A tryptophan on a β-strand marks the middle of this binding site, flanked by helices bearing phenylalanines and small aliphatic side chains. The target is a serine aminopeptidase S33 domain-containing protein from Serpula lacrymans var. lacrymans, and the sequence shown may be just one domain of it.

Target sequence: MKTPTCYRRVDAHIPSATLGWNLSAWCYLPSDGSNASPVIIMGHGLSCTKAMQLEPFAKVFAAAGYACIVFDYRRWGNSDGTPRHCVSSKEQVEDYTSVVTYCKTSHEFNRRPIVLWGFSAAGAHCLTLAAEVTFPMSWARIF

Starting binder, a 64-residue minibinder: MEEFELNGAKITIEKEDGVINIIIQDGDIYMILVFIYEPIEDEEDFVKEVSKIQKKFLKEIENQ

The predicted pose of the binder on its target:
């Protein structure tokens, strides 16, 4: 028998690398309030809707007590940016970086371990971020 | 399921039912990467089965 944790979904607007353009995000916040639990950062892939690809996983993780942040890249979904629906891997990696910064500077998240979660193309963004921003020399040798 | 280290990073690869889960821990960085190599027939079952392994890993992080 499952005993799921209560959680709430709230909207967040996260500053992007483009001044004046915010990323639209859904934050899934479990009620237990543990600062030891990871926060999971989830970006969408190229060909799926955010709700079909990311939200089902976010709900499962939130019910298990893990905080989740699901965001749209610039120019996609509810995030700012024009022209719409342009694909730029560099901009999308920057958007992951913006969400990581948001977690590190938010009282809600800044003590939690950060888990980068990537599906398909977003998985490549997570690897790129880890190699370029946090531990560039170590990850460069792996690739 | 395979586990190994590469240049200080702990890597776990699980390949099952048309899905690859790659779990990476490198110091304070944790990643869960999901790749599909076969068509998914039932998205609800996909989410349920794939998340089981991921939740086990998330629990391990929490207990550190």
């Amino acid at each position: 028998m499952k005993t799921p944790t209560c959680y709430r979904r709230v909207d967040a607007h996260i500053p992007s690398a483009t001044l004046g353009w915010n990323l639209s995000a859904w934050c899934y916040l479990p009620s237990d309030g543990s600062n030891a639990s990871p926060v999971i950062i989830m970006g969408h892939g190229l060909s799926c809707t955010k709700a079909m690809q990311l939200e089902p996983f976010a709900k499962v993780f939130a019910a298990a007590g893990y905080a989740c942040i699901v965001f749209d890249y610039r120019r996609w979904g509810n995030s700012d940016g024009t022209p719409r629906h342009c694909v730029s891997s560099k901009e999308q990696v920057e958007d992951y970086t913006s969400v990581v910064t948001y977690c590190k500077t938010s009282h809600e998240f800044n003590r939690r371990p950060i888990v980068l979660w990537g599906f398909s193309a977003a998985g490549a963004h997570c690897l790129t971020l880890a190699a370029e921003v946090t531990f560039p020399m170590s990850w460069a040798r792996i690739f | 399921m395979e586990e190994f280290e590469l240049n200080g990073a702990k890597i776990t690869i699980e390949k099952e039912d048309g899905v690859i889960n790659i779990i990476i821990q490198d110091g304070d960085i944790y990643m869960i990467l999901v790749f599909i190599y076969e068509p998914i027939e039932d998205e609800e079952d996909f989410v349920k089965e794939v998340s089981k392994i991921q939740k086990k890993f998330l629990k391990e992080i929490e207990n550190q």

The structures here are computed, and every verdict on binding is a prediction drawn from a modeled interface, not a measurement.

The binder's strand 4 pairs with the target strand that carries Trp117, while its helix lies across the target's Phe57 and Phe61. Each mutant is made from, and compared with, the current lead, which at first is the starting binder. Mutations are always in the binder.

## Proline at 36

What does Ile36→Pro do in strand 4? It is predicted to strengthen binding, and the mutant becomes the current lead. Both side chains rest against the target's Phe119, so the contacts do not explain the gain. Proline may help by stiffening the backbone just beyond the paired stretch while still offering a nonpolar surface.

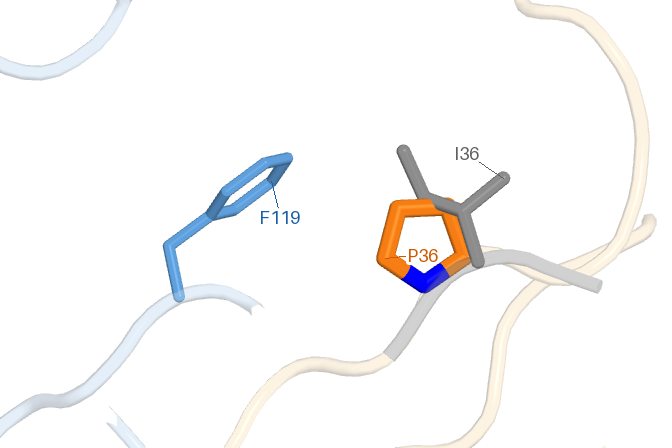
Ile36→Pro beside the target's Phe119, with the old side chain in gray, the new one in orange and target residues in blue. In every panel, a dashed line is a polar contact in that particular model; the description keeps to bonds found in a majority of the models.

## Tyrosine at 54

How does the helix respond to Gln54→Tyr? The mutation is predicted to destabilize the complex severely, and the lead stands. Glutamine lies against the target's Phe61 and hydrogen-bonds to Trp117. The mutant cannot be placed reliably, so its contacts are unknown, but a large, rigid ring may not fit between those aromatics.

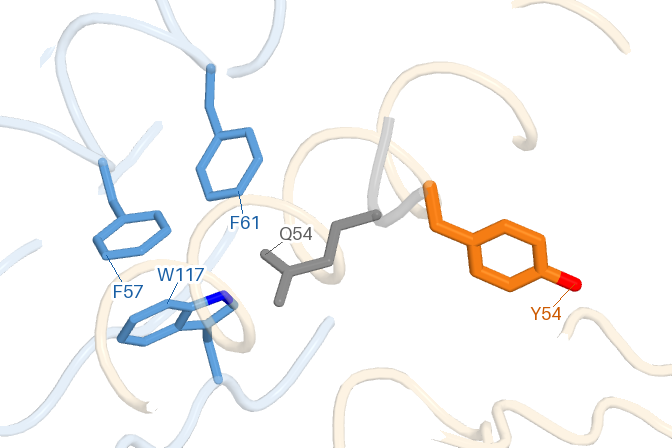
Gln54→Tyr, laid onto the earlier design's pose, with the target's Phe57, Phe61 and Trp117.

## Valine at 31

What follows from Met31→Val in strand 4? Binding is predicted to weaken, so methionine stays. Its long side chain reaches the target's Leu116, Cys126, Leu127 and Ala130, whereas valine meets only Leu116. The binder's Phe35 also loses the target's Gly123, although Ser51 gains Val60. In this setting, the shorter side chain probably leaves nonpolar surface uncovered.

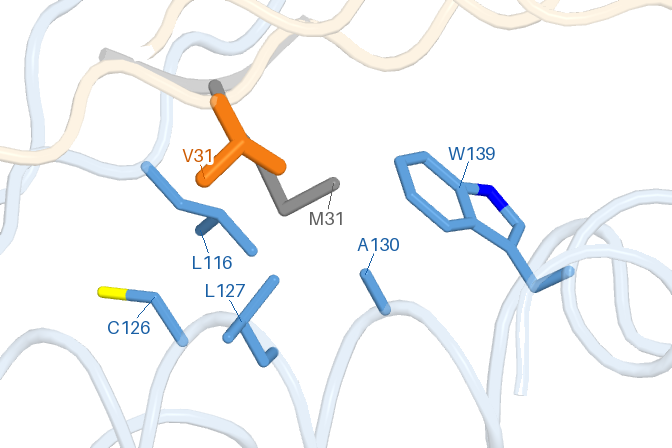
Met31→Val with the target's Leu116, Cys126, Leu127 and Ala130.

## Aromatics at 33, 36 and 46

How do Leu33→Tyr, Pro36→Trp and Phe46→Tyr fare together? They are predicted to weaken binding drastically and are not kept. In the lead, Leu33 meets the target's Gly123, Cys126 and Leu127, Pro36 meets Phe119, and Phe46 meets Phe57 and Phe119. No trustworthy arrangement emerges for the mutant. Every replacement is larger, which suggests crowding, but none can be blamed individually.

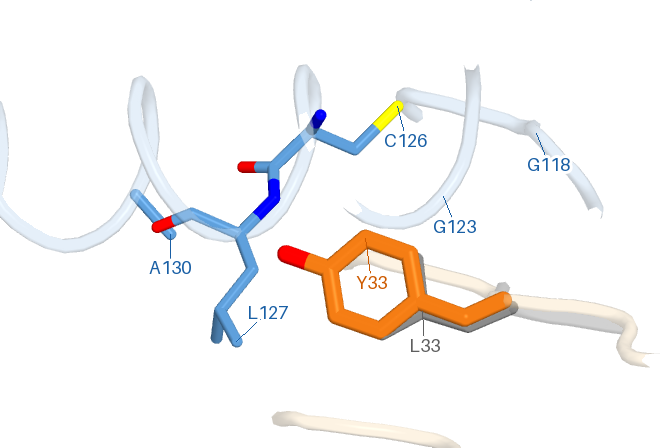
Leu33→Tyr with the target's Gly123, Cys126 and Leu127.

## Asparagine at 54

What is the effect of Gln54→Asn in the helix? It is predicted to stabilize the complex, making this mutant the current lead. Asparagine keeps both the contact with the target's Phe61 and the hydrogen bond to Trp117. The binder's Tyr30 gains a backbone hydrogen bond to the target's Ile114 and Ser51 reaches Val60, while Met31 loses Leu127. An amide shorter by one methylene may let the partners settle together more snugly.

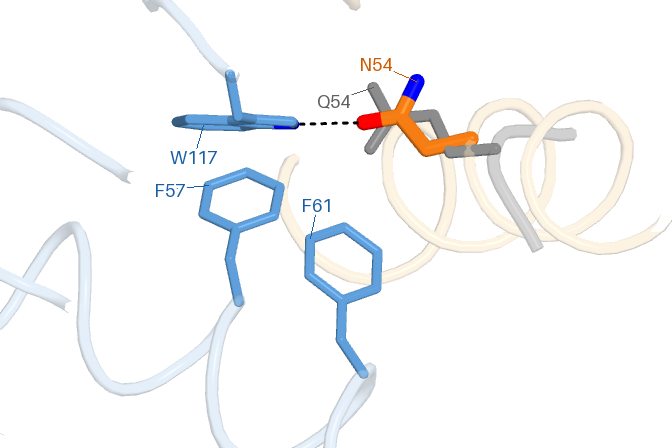
Gln54→Asn with the target's Phe57, Phe61 and Trp117.

## Glycine at 47

What happens with Val47→Gly, earlier in the helix? Predicted binding weakens sharply, and valine is retained. Valine covers the target's Pro56 and Phe57, but glycine only grazes Phe57. A new contact between the binder's Ser51 and the target's Phe61 evidently does not compensate. Lost nonpolar burial is a likely cause, perhaps compounded by glycine's tendency to loosen helices.

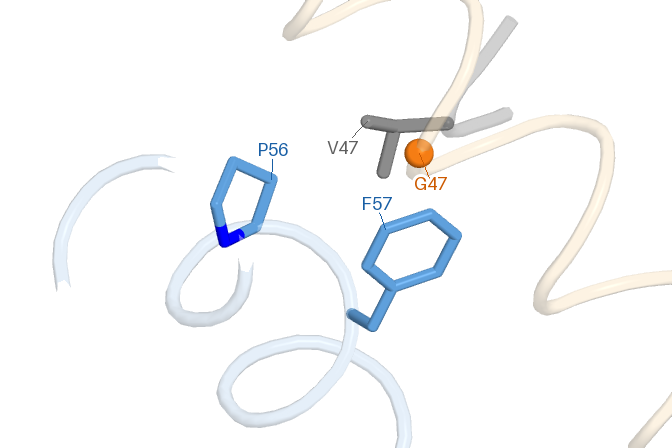
Val47→Gly with the target's Pro56 and Phe57.

## Changes at 26, 31 and 33

What comes of combining Asp26→Arg in strand 3 with Met31→Val and Leu33→Ala in strand 4? The set is predicted to strengthen binding, and all three pass into the current lead. Arg26 still touches the target's Thr134 but lacks aspartate's hydrogen bond to it. Val31 keeps Leu116 and Cys126 while giving up Ala130, and Ala33 keeps Gly123 and Leu127 while giving up Cys126.

Nearby, the binder's Ile22 and Phe35 now reach the target's Leu127 and Ile24 reaches Ala130, though Ile29 loses Trp139. Smaller side chains may let more of the sheet approach this target helix. This mutant alone cannot apportion the credit, but Met31→Val, unfavorable by itself earlier, is at least tolerated in this company.

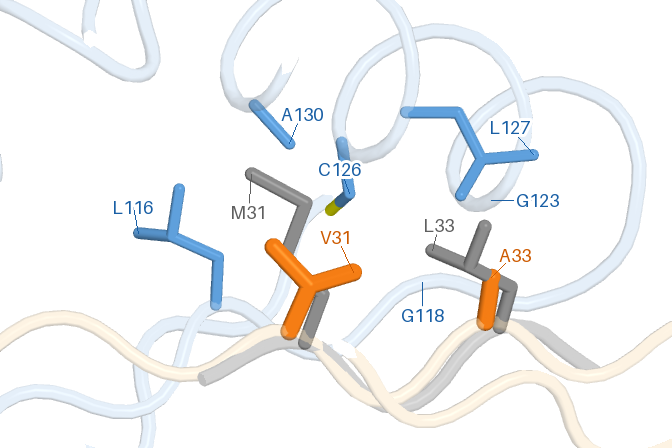
Met31→Val and Leu33→Ala with the target's Leu116, Gly123, Cys126, Leu127 and Ala130.

## Glutamate at 7

What does Asn7→Glu do in a binder loop? Predicted binding is essentially unchanged, and the lead remains. Asparagine's contact with the target's Phe135 gives way to a hydrogen bond with Ser138, and the binder's Lys55 picks up the target's Val60. A hydrogen bond at the rim may add little because water competes for the same groups.

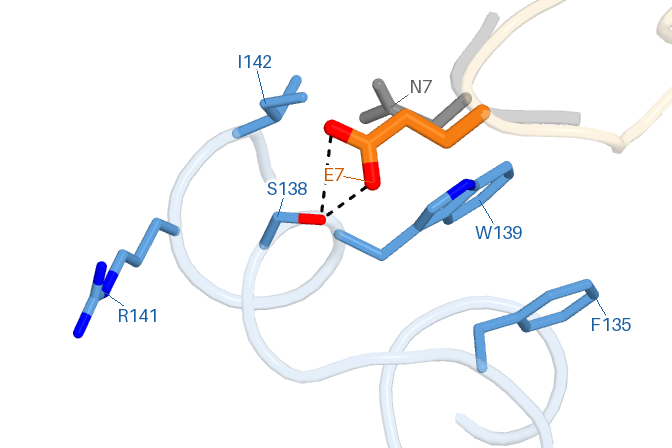
Asn7→Glu with the target's Phe135 and Ser138.

## Tyrosine at 34

How does Val34→Tyr play out in strand 4? It is predicted to destabilize the complex greatly and is dropped. The backbone hydrogen bonds to the target's Gly118 and Ser120 survive, as does the contact with Phe119, but valine's contact with Trp117 disappears. The binder's Leu58 also loses the target's Val115, while Phe35 gains Ala124. The ring seems unable to occupy the compact space beside the tryptophan.

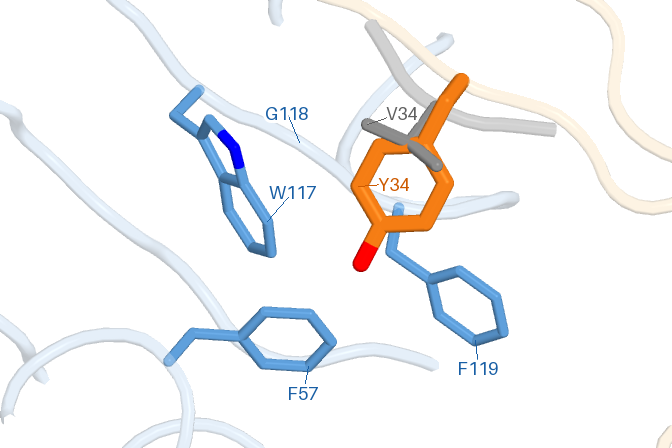
Val34→Tyr with the target's Trp117, Gly118 and Phe119.

## Lysine at 6

What results from Leu6→Lys in strand 1? The complex is predicted to be about as stable as before, so leucine stays. Either side chain leans on the target's Ile142, and the binder's Glu62 gains contact with the target's Tyr66. Lysine's hydrocarbon stem can probably stand in for leucine while its charge stays in water.

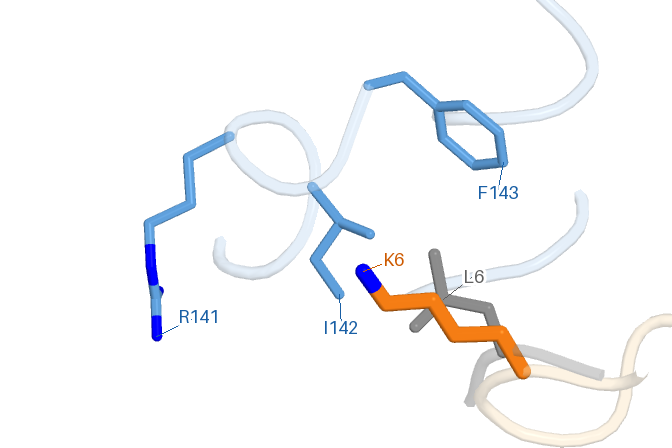
Leu6→Lys with the target's Ile142 and its neighbors Arg141 and Phe143.

## Leucine at 33

What does the reversal Ala33→Leu bring? It is predicted to weaken binding, and alanine remains. Leucine regains the target's Cys126 alongside Gly123 and Leu127. However, the binder's Ile22 and Phe35 lose Leu127 and Ile24 loses Ala130, the very contacts that arrived with the triple mutant. This isolates a benefit of alanine in the current lead: leucine apparently acts as a wedge that holds its neighbors off the target helix.

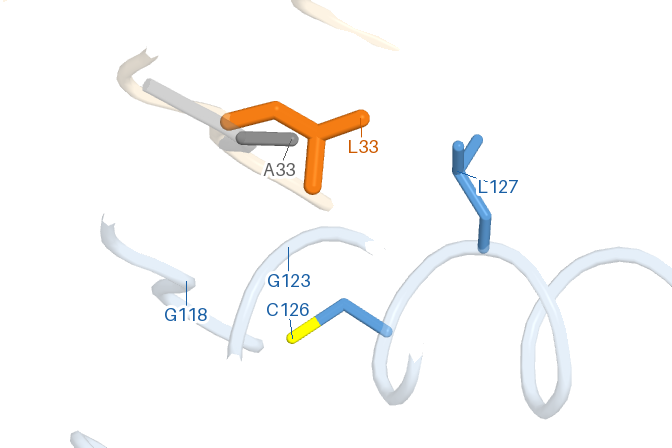
Ala33→Leu with the target's Gly123, Cys126 and Leu127.

## Serine at 62

What is the result of Glu62→Ser near the helix's end? Predicted stability holds about level, and the lead is unchanged. Glutamate only brushes the target's Ala36, Ser37 and Tyr66, and serine's contacts with Ser37, Pro38 and Tyr66 are similarly faint. Neither appears to contribute much.

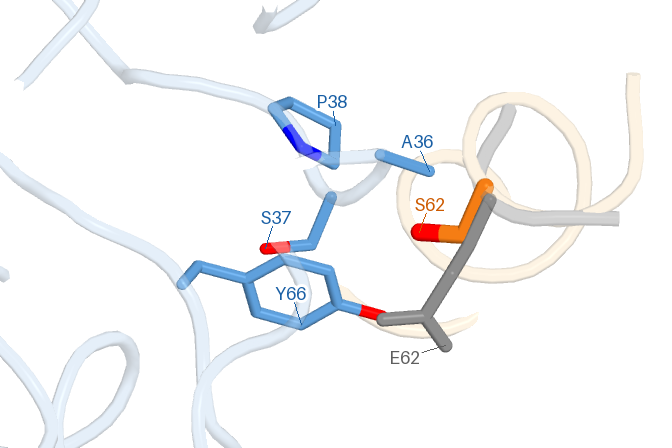
Glu62→Ser with the target's Ala36, Ser37, Pro38 and Tyr66.

## Glutamate at 34

How does strand 4 take Val34→Glu? Binding is predicted to be far weaker, so valine stays. As with tyrosine, the backbone bonds and the contact with the target's Phe119 persist, but position 34 loses Trp117 and the binder's Leu58 loses Val115. The binder's Asp28 gains a backbone hydrogen bond to the target's Ile114. Besides the missing tryptophan contact, shielding a carboxylate from water among aromatic rings is probably costly.

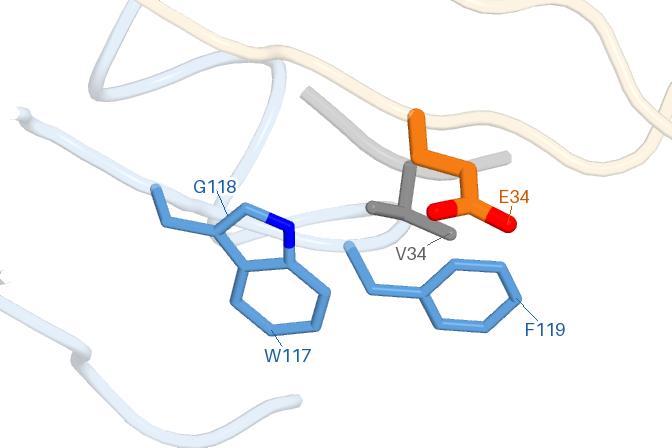
Val34→Glu with the target's Trp117, Gly118 and Phe119.

## Tyrosine at 54 again

What happens when the mutation is Asn54→Tyr? The complex is predicted to be strongly destabilized, and asparagine is kept. Tyrosine makes no consistent target contact, forfeiting Phe61 and the hydrogen bond to Trp117. The binder shifts: its Phe46 leaves the target's Phe57 and Phe119, its Val47 leaves Pro56, and its own Phe57 meets the target's Ala131. Both tyrosine mutants suggest that this spot has room for an amide but not for so bulky a ring.

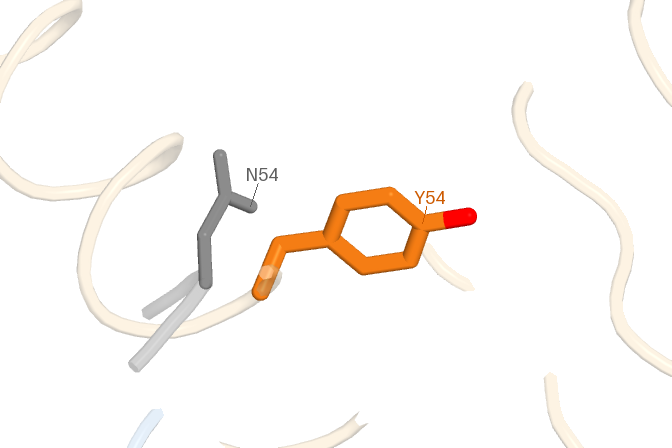
Asn54→Tyr, with the old binder laid onto the new pose and no target residue close enough to draw.

## Threonine at 34

What about Val34→Thr? It is predicted to weaken binding, though less than tyrosine or glutamate, and is not adopted. Threonine preserves the backbone bonds to the target's Gly118 and Ser120 and the contact with Phe119, yet it too loses Trp117. It has nearly valine's shape, with a hydroxyl replacing a methyl, so this position appears to need nonpolar character as well as the proper size.

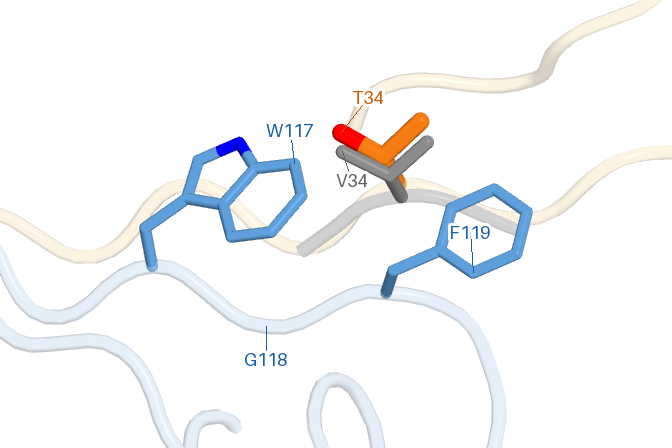
Val34→Thr with the target's Trp117, Gly118 and Phe119.

## Aspartate at 7

How does the loop respond to Asn7→Asp? No appreciable change in binding is predicted, and the lead stands. Aspartate gives up the target's Phe135 and finds no lasting partner. Taken with the glutamate mutant, this suggests that the interface depends little on position 7.

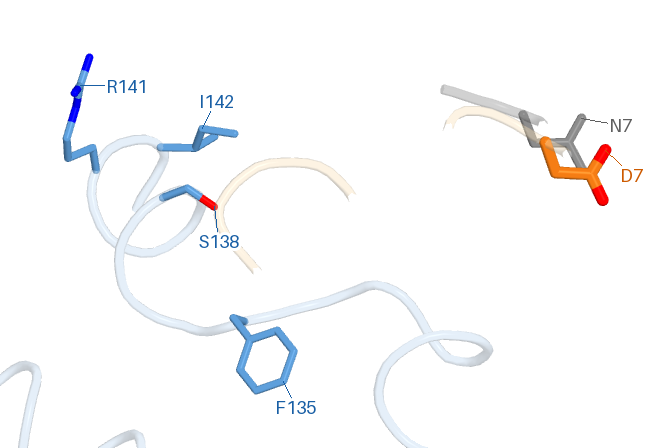
Asn7→Asp with the target's Phe135 and Ser138.

## Arginine at 24

What does Ile24→Arg do in strand 3? It leaves predicted stability much the same, so isoleucine remains. Arginine keeps the target's Ala130, loses Leu127 and adds a hydrogen bond to Thr134. Meanwhile the binder's Val31 reaches the target's Leu127 and Lys55 reaches Val60. The gains plausibly offset the loss.

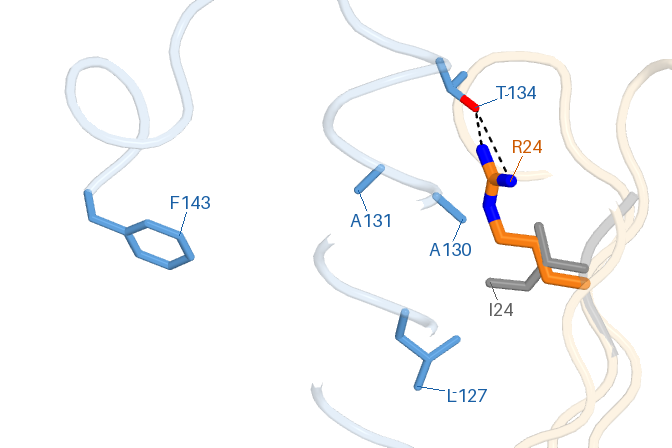
Ile24→Arg with the target's Leu127, Ala130 and Thr134.

## Changes at 31, 55 and 58

How do Val31→Met in strand 4 and Lys55→Asp and Leu58→Val in the helix fare together? They are predicted to destabilize the complex markedly and are discarded. Methionine adds the target's Leu129 and Ala130 to Leu116 and Cys126. Asp55 abandons Phe61 to touch and hydrogen-bond with Tyr66. Val58 keeps Ile40 and Tyr66 and gains Pro38, as does the binder's Glu62, but it loses Phe61 and Val115. Uncovering the target's Phe61 is a plausible cause, although the three effects cannot be separated.

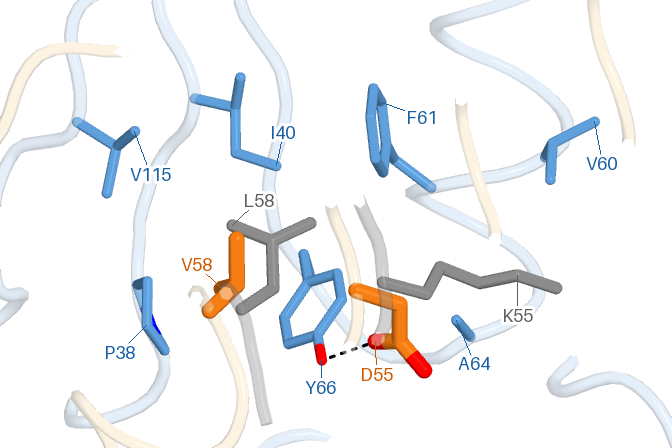
Leu58→Val and Lys55→Asp with the target's Ile40, Phe61, Tyr66 and Val115.

The best design overall carries Asp26→Arg, Met31→Val, Leu33→Ala, Ile36→Pro and Gln54→Asn. It is predicted to bind far more strongly than the starting binder, and its interface is modeled with confidence.

Final sequence: MEEFELNGAKITIEKEDGVINIIIQRGDIYVIAVFPYEPIEDEEDFVKEVSKINKKFLKEIENQ

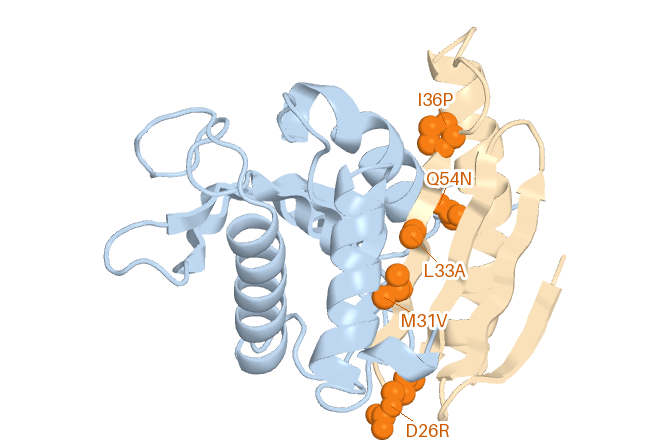
The whole final complex, with the target in pale blue, the binder in pale orange and side chains that differ from the start as orange spheres.

The predictions favor a binder that pairs with the target's central strand, using backbone hydrogen bonds from binder positions 30, 32 and 34 to the stretch from Ile114 to Ser120. That pairing is not enough alone. Position 34 does best with compact, nonpolar valine against the target's Trp117 and Phe119, and proline is preferred to isoleucine at 36. Alanine at 33 appears to let the binder's Ile22, Ile24 and Phe35 reach the target helix around Leu127, while the choice at 31 may depend on its neighbors.

Along the binder's helix, the predictions favor a short amide at 54 that hydrogen-bonds to the target's Trp117, and a nonpolar side chain at 47 over Pro56 and Phe57. The binder's Phe46, Lys55 and Leu58 also cover the target's aromatics, but were changed only in combinations, so keeping them is a precaution. Positions 6, 7, 24 and 62 tolerate the polar or charged replacements tried. The changes to avoid, by these predictions, are tyrosine at 34 or 54, polar or charged side chains at 34, glycine at 47 and added bulk at 33.